# Designing a nanobody against an antibiotic biosynthesis monooxygenase

An arginine on a helix stands out at this site, offering a binder a positive charge, hydrogen-bonding groups and a long side chain to lean against. It belongs to the target, an antibiotic biosynthesis monooxygenase from Planctomycetaceae. All structures and binding outcomes here are computed predictions, not measurements.

Target sequence: MIYVNVLLTVREAADVPEIRQLLQKQGELSRAEPGCLRFEVYQSKNDSKVFILNEHWESQTALDAHRLAEAYTTIYVPRVLPRVDRVPHPSGLVQ

Starting nanobody: QVQLQESGGGSVQPGGSLTLSCAASGYTFSDYIMGWFRQAPGKENEGVAAISSGDVRTTYADSVKGRFTISRDNAKDTVYLRMNSLKPEDTAIYYCASWPSWDSKENSDYYWGQGTQVTVSS

Predicted structure:
Amino acid sequence: MIYVNVLLTVREAADVPEIRQLLQKQGELSRAEPGCLRFEVYQSKNDSKVFILNEHWESQTALDAHRLAEAYTTIYVPRVLPRVDRVPHPSGLVQ
Amino acid sequence: QVQLQESGGGSVQPGGSLTLSCAASGYTFSDYIMGWFRQAPGKENEGVAAISSGDVRTTYADSVKGRFTISRDNAKDTVYLRMNSLKPEDTAIYYCASWPSWDSKENSDYYWGQGTQVTVSS
Repeated sequence: MIYVNVLLTVREAADVPEIRQLLQKQGELSRAEPGCLRFEVYQSKNDSKVFILNEHWESQTALDAHRLAEAYTTIYVPRVLPRVDRVPHPSGLVQ
Repeated sequence: QVQLQESGGGSVQPGGSLTLSCAASGYTFSDYIMGWFRQAPGKENEGVAAISSGDVRTTYADSVKGRFTISRDNAKDTVYLRMNSLKPEDTAIYYCASWPSWDSKENSDYYWGQGTQVTVSS
């Protein structure tokens, strides 16, 4: 089980509506990928520029495939990442 | 400093071939996924092909499957795109990009090259 929490901060407020739509589509595509156990996108209510990605992957193989898949290569890399500051937090589950 | 430098672009007739190269420096190339992207005038940046760091897994856009081949040489820190059976709709600026297979404090950044022009016309 691989857990990743990603903090994205949109650099320009004017980009927020488009980034929200792109992340919504990225979430839809990612949840359909083999080995994706959870992919949720949250927008902060305190700062609309801030998004959190909560990701659960079955294995490293599934995460490797995700980083080559449609959501990543057609949305995230070319259209989202150039306009955000990204801070990933690979995580362990605390129970 | 990280650099990605594309080369090998140019003009060819329809049906022709080109091989693009992207030389990387300033980071641990073998830990990163490499991809090729393209942007035609008036269009969004489009993923063309990507190759994994460790498993030699590849992915291709439907529009280029069977015609394009991505490969990498980790000893030379270089990724290639062999383009066969080129069509006018393949005309674009081609960019290489690099992103990590997993995230760490040292391996979380994304890198882009400056681009190389490919023109397919009679």

Numbering is sequential along each chain, with no antibody scheme. Residues belong to the binder unless marked as the target's.

Initially, CDR3 reaches from target R67 to the target strand carrying R86 and P88. CDR2 meets target L68, and the framework covers target V77, P78 and R79. Each design modifies the baseline, the best design so far, and its changes carry forward only if predicted binding improves.

## Design 1

Problem: Does W102R+N107H help or hurt predicted binding?

Solution: It helps, and both changes enter the baseline. In CDR3, W102 only grazes target Q60 and R67, whereas R102 rests against target Q60 and forms a salt bridge with target D64. Position 107 has no steady contact either way, so the new charge pair is the likelier cause, though it is not tested alone.

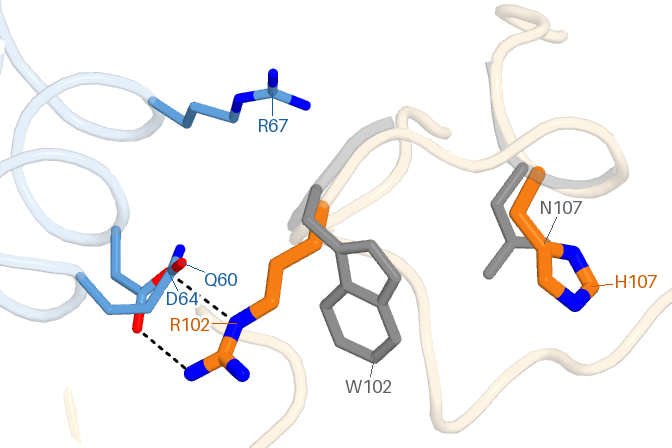
W102R+N107H with target Q60, D64 and R67, showing old side chains in gray, new ones in orange and target residues in blue. Only one of the repeated predictions is pictured each time, with dashes for its possible hydrogen bonds; the text counts only contacts that most of the models share.

## Design 2

Problem: Describe how D55G+S101T+S108W is expected to bind compared with the baseline.

Solution: It is predicted to bind more tightly and becomes the baseline. W108 keeps serine's backbone hydrogen bond to target R86 and its contact with target P88, whose ring may suit a broad aromatic face. Position 55 stays off the interface, 101 remains marginal, and W99 gains packing against target R67. No single change can take the credit.

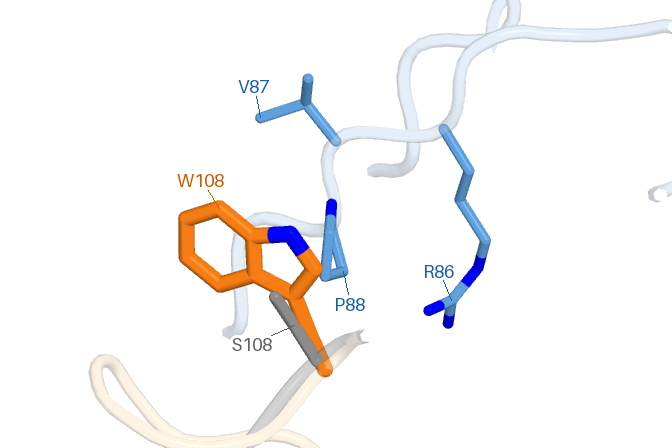
S108W with target R86, V87 and P88.

## Design 3

Problem: If the baseline acquires I51V+R57L+R102K, which way would predicted binding move?

Solution: Downward, most likely. Both CDR2 positions meet target L68 much as before. K102 keeps a positive charge yet loses the contacts with target Q60 and D64, perhaps because lysine lacks arginine's reach and forked tip. W99 also stops packing against target R67.

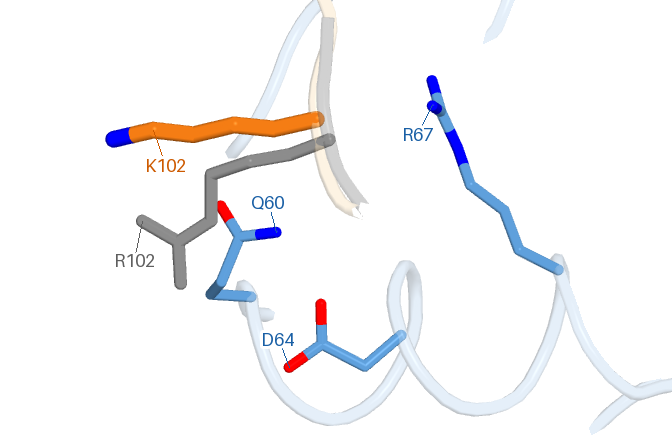
R102K with target Q60, D64 and R67.

## Design 4

Problem: Is it correct to say that T101S+R102W+W108D outperforms the baseline?

Solution: No; it is predicted to underperform badly. W102 gives up the salt bridge to target D64, and D108 loses hold of target R86 and P88. Weakening two parts of CDR3 plausibly outweighs the new backbone hydrogen bond from S101 to target R67.

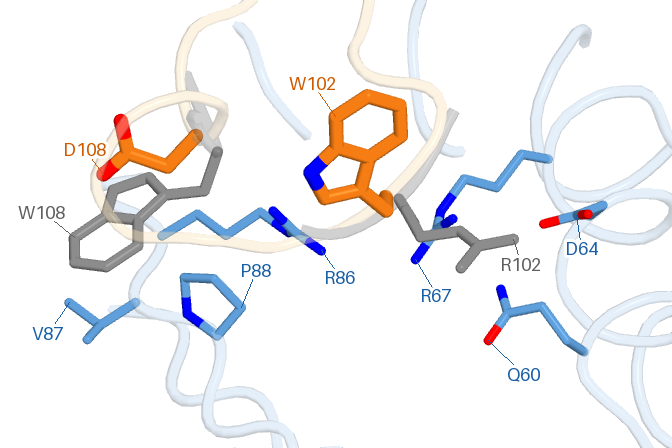
R102W+W108D with target Q60, D64, R67, R86 and P88.

## Design 5

Problem: True or false: with P100T+T101R+R102G, the binder no longer binds as well as the baseline.

Solution: True; predicted binding is far weaker. The backbone hydrogen bond to target R67 shifts from position 100 to 101, and glycine cannot pair with target D64. Unchanged D103 loses its salt bridges to target R67 and R86, suggesting that removing proline and adding glycine loosens the loop.

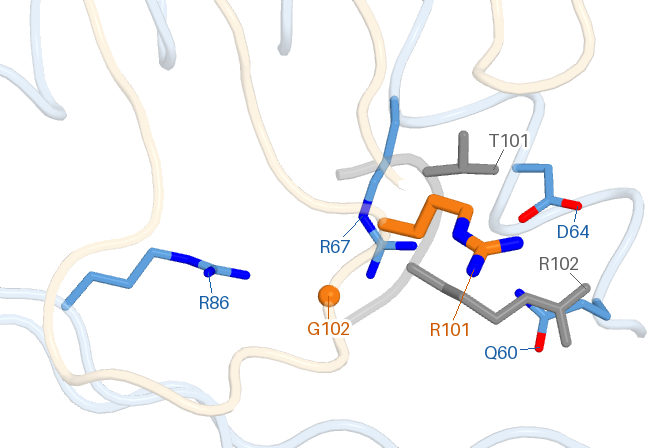
T101R+R102G with target Q60, D64, R67 and R86.

## Design 6

Problem: Does W99V+R102Y help or hurt predicted binding?

Solution: It hurts. W99 spans target R67, Y72, T73 and V77 and hydrogen-bonds to that arginine's backbone. Valine, smaller and without a side-chain donor, reaches only target Y72 and V77. Y102 also forfeits the salt bridge to target D64, so both changes may contribute.

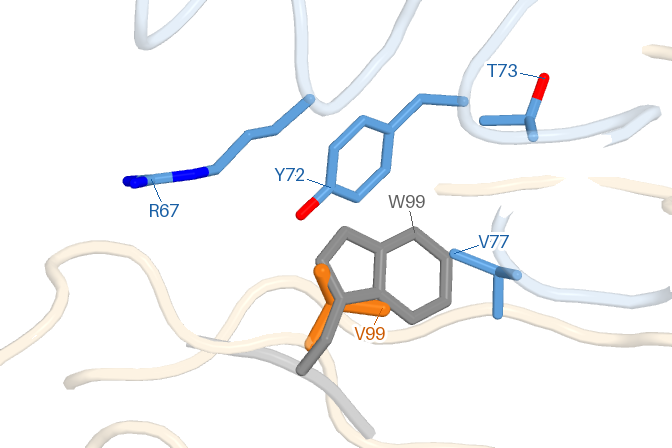
W99V with target R67, Y72, T73 and V77.

## Design 7

Problem: Describe how I51T+S52K binds compared with the baseline.

Solution: It is predicted to bind much more weakly. In CDR2, T51 loses a faint touch on target L68, while K52 settles against that leucine. These contacts do not explain so large a drop.

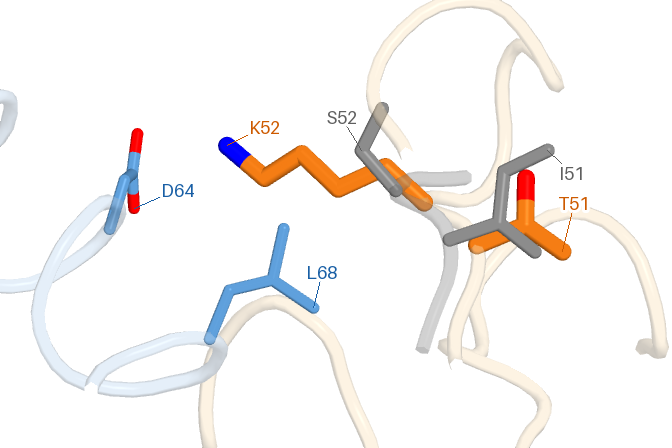
I51T+S52K with target D64 and L68.

## Design 8

Problem: Suppose the baseline acquires T59L+W99D. Where would predicted binding go?

Solution: Sharply downward, and the binder can no longer be placed reliably on the target. In the baseline, T59 is peripheral, while W99 covers a largely nonpolar patch including target Y72 and V77. Burying a small charged group there would be costly, making W99D the stronger suspect.

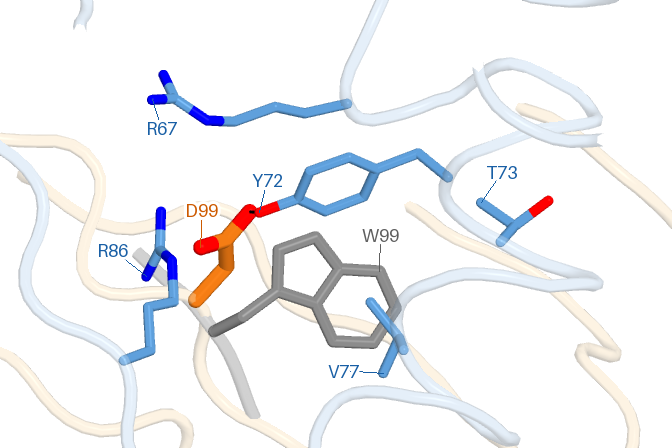
W99D with target R67, Y72, T73, V77 and R86.

## Design 9

Problem: Is it correct that I33E+S52D+P100I binds better than the baseline?

Solution: No; modelled binding falls far short. In CDR1, E33 largely loses isoleucine's packing against target R67 and L68, while D52 remains marginal. The backbone hydrogen bond to target R67 passes from position 100 to T101, and packing against target Q60 and R79 is lost. Simply placing acids near an arginine appears insufficient.

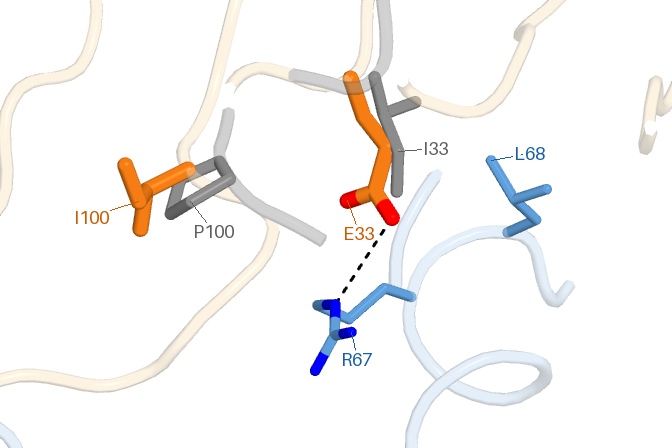
I33E+P100I with target R67 and L68.

## Design 10

Problem: True or false: with I51V+T59V, the binder falls behind the baseline.

Solution: False; it is predicted to bind about as well, and the baseline stands. V51 still only brushes target L68. V59 swaps a hydroxyl for a methyl and sits against that leucine, without evident benefit.

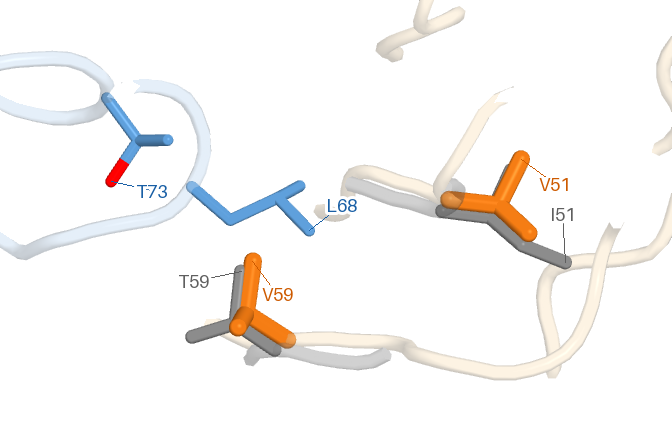
I51V+T59V with target L68 and T73.

## Design 11

Problem: Does T101P+D103S help or hurt predicted binding?

Solution: It hurts greatly. D103 forms salt bridges with both target R67 and R86, whereas neutral serine offers only a hydrogen bond to the latter. Contact with target P88 survives and position 101 stays marginal. The lost charge is the likely cause, although proline may also strain the loop.

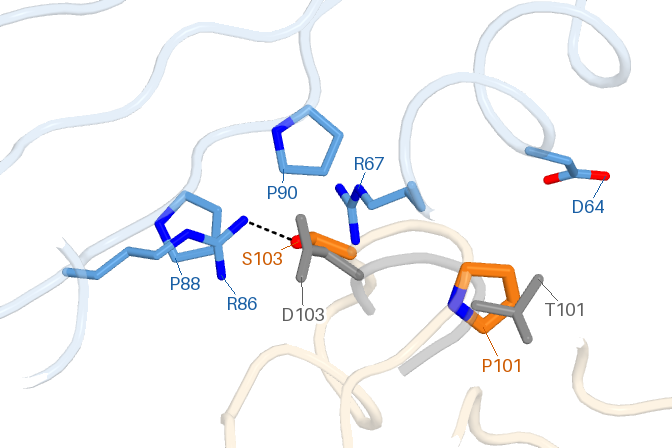
T101P+D103S with target D64, R67, R86 and P88.

## Design 12

Problem: How does T59F+W108L bind compared with the baseline?

Solution: Predicted binding is about equal, so neither change is kept. The larger F59 reaches target E70, T73 and T74. L108 still meets target P88 but loses the backbone hydrogen bond to target R86. A gain may offset a loss, or both may matter little.

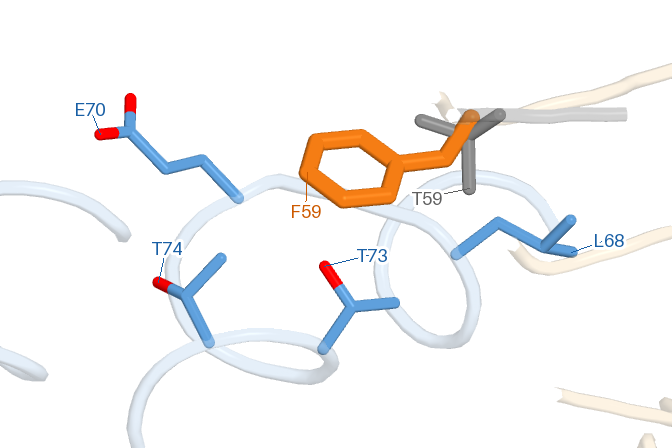
T59F with target L68, E70, T73 and T74.

## Design 13

Problem: If T101Y+R102S joins the baseline, which way would predicted binding move?

Solution: Downward, most likely. Y101 finds no firmer contact despite its size, and S102 appears too short to reach target Q60 and D64. Packing also lapses between I33 and target L68, and between W99 and target R67.

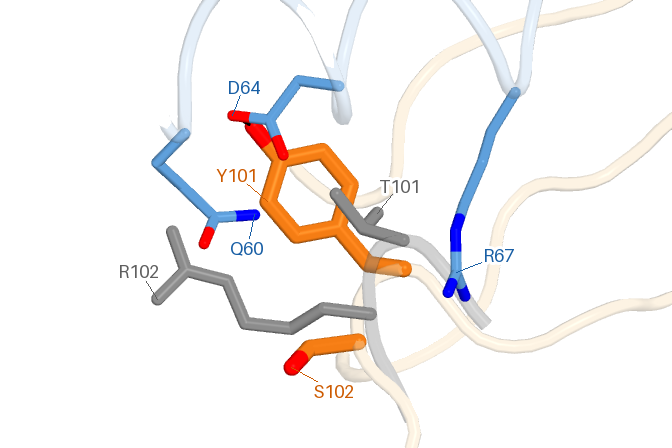
T101Y+R102S with target Q60, D64 and R67.

## Design 14

Problem: Is it correct to say that I33H+D103N outperforms the baseline?

Solution: No; it is predicted to do far worse. Asparagine has aspartate's shape without its charge, so the salt bridges to target R67 and R86 become hydrogen bonds. Charge may not be the whole explanation, since H33 loses contact with target R67, and R102 releases target Q60 and D64.

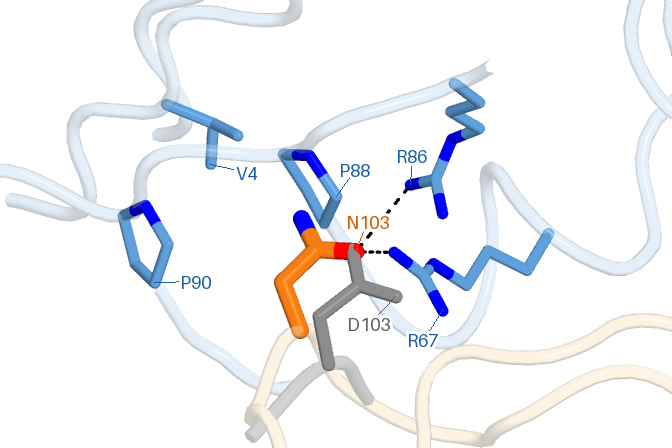
D103N with target R67, R86, P88 and P90.

## Design 15

Problem: True or false: with A50Y+D103W, the binder no longer binds as well as the baseline.

Solution: True; predicted binding drops steeply, and no dependable bound arrangement emerges. Tryptophan removes the acid serving target R67 and R86, while tyrosine may crowd target L68 and T73, which A50 only skims. Without reliable contacts, both explanations are tentative.

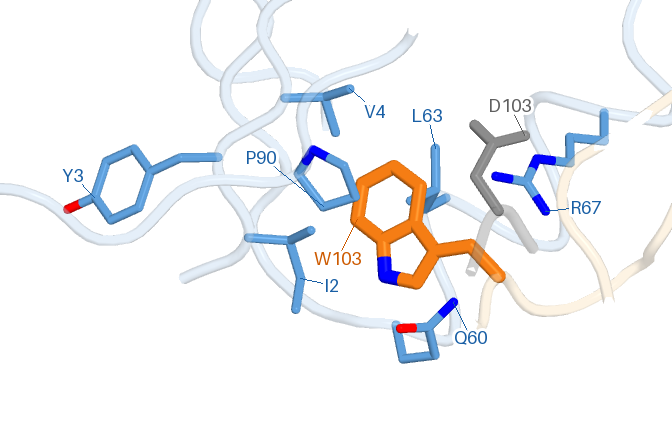
D103W with target V4, Q60, L63, R67 and P90.

## Design 16

Problem: Does R102N+Y110F help or hurt predicted binding?

Solution: Neither, so the baseline stays. N102 loses the contacts with target Q60 and D64. Further along CDR3, F110 gives up a hydrogen bond to target Y72 but still lies against target Y72, V77, L81 and R86. Either these losses cost little here, or phenylalanine makes up for the missing salt bridge.

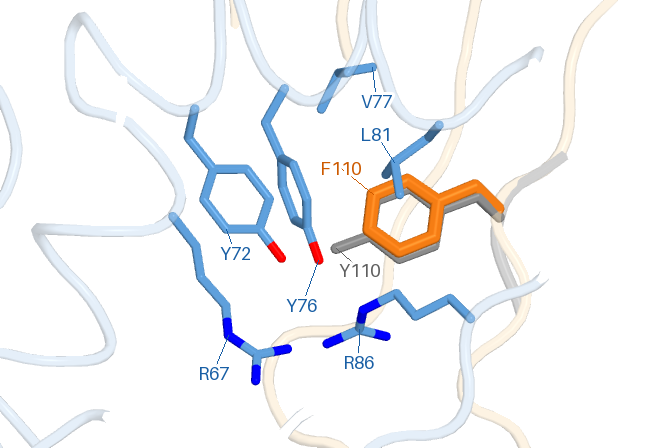
Y110F with target Y72, V77, L81 and R86.

## Design 17

Problem: Describe how D103W+W108M binds compared with the baseline.

Solution: It is expected to bind far more weakly. W103 lies against target R67, R86 and P88 and hydrogen-bonds to target Y72, but this apparently cannot replace the salt bridges. M108 also loses the backbone hydrogen bond to target R86.

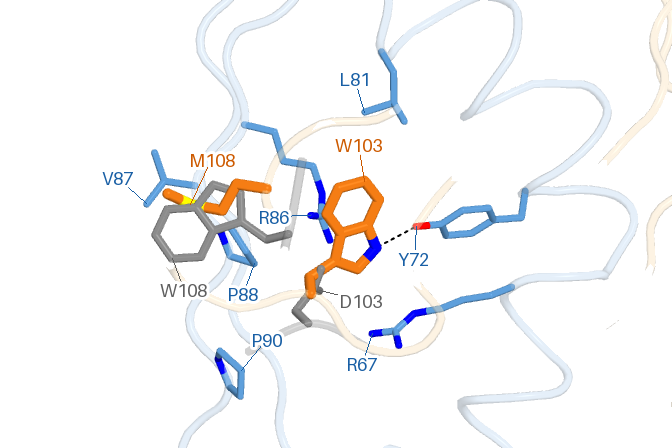
D103W+W108M with target R67, Y72, R86 and P88.

## Design 18

Problem: Suppose the baseline acquires R57Y+D103Y. Where would predicted binding go?

Solution: A long way down. Y103 touches target V4, R67, P88 and P90 and hydrogen-bonds to target R86, yet supplies no negative charge. Y57 also eases away from target L68. Broader contact again seems a poor trade for charge pairing.

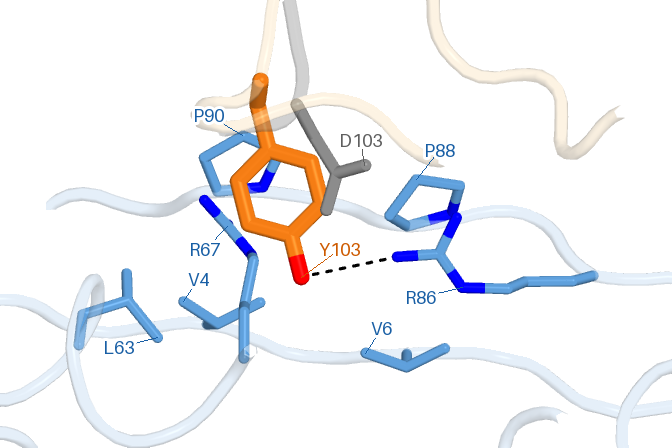
D103Y with target V4, R67, R86, P88 and P90.

## Design 19

Problem: Is it correct to say that D31L+Y110F outperforms the baseline?

Solution: Yes; it is predicted to bind better, and both changes are kept. F110 retains its packing without the hydrogen bond to target Y72, and a plain ring may suit nonpolar target V77 and L81. That would fit compensation in design 16. Position 31 in CDR1 has no steady contact either way, though an indirect effect remains possible.

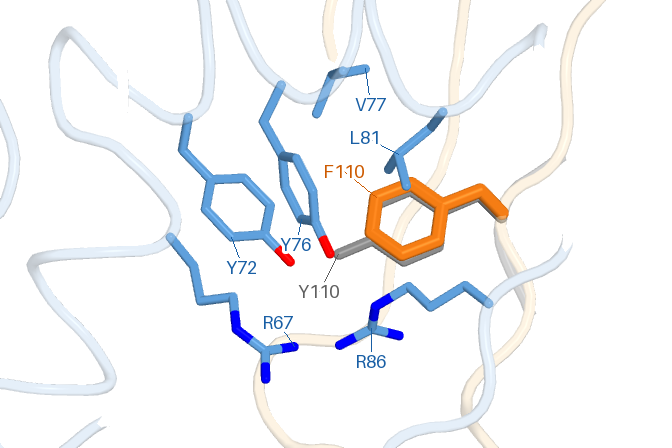
Y110F with target Y72, V77, L81 and R86.

## What this target wants

Design 19 is the best overall. It carries D31L+D55G+S101T+W102R+N107H+S108W+Y110F and is predicted to bind far better than the start, with a confidently modelled interface.

Final sequence: QVQLQESGGGSVQPGGSLTLSCAASGYTFSLYIMGWFRQAPGKENEGVAAISSGGVRTTYADSVKGRFTISRDNAKDTVYLRMNSLKPEDTAIYYCASWPTRDSKEHWDFYWGQGTQVTVSS

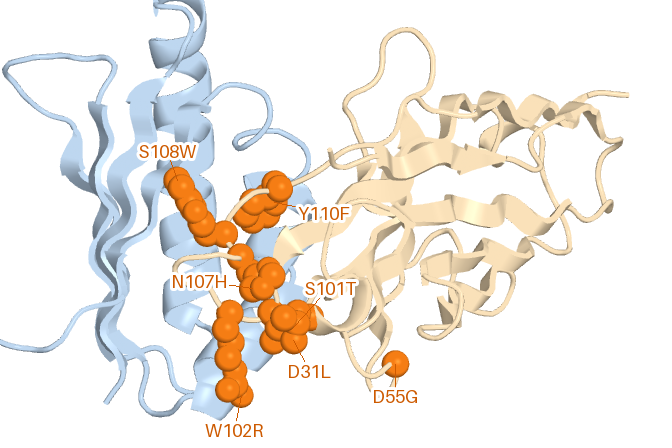
The final complex, with the target in pale blue, the binder in pale orange and side chains that differ from the start as orange spheres.

The predictions favor a CDR3 that matches the target's charges. Aspartate at 103 pairs with target R67 and R86, and every design replacing it fares far worse. Arginine at 102 suits target D64, although one design loses it without a net cost.

They also favor large nonpolar side chains nearby: tryptophan at 99 across target R67, Y72, T73 and V77, tryptophan at 108 on target V87 and P88, and phenylalanine at 110 beside target Y72 and L81. I33 covers target R67 and L68. In the framework, F37 and W112 hold target V77 and P78, and E44 pairs with target R79, though these binder positions go untested.

Position 59 appears tolerant. The predictions disfavor a neutral residue at 103, a small or charged one at 99, and the combinations that remove P100 or I33 or put a charge at 52 or 108. Because changes always come in groups, each preference is an inference.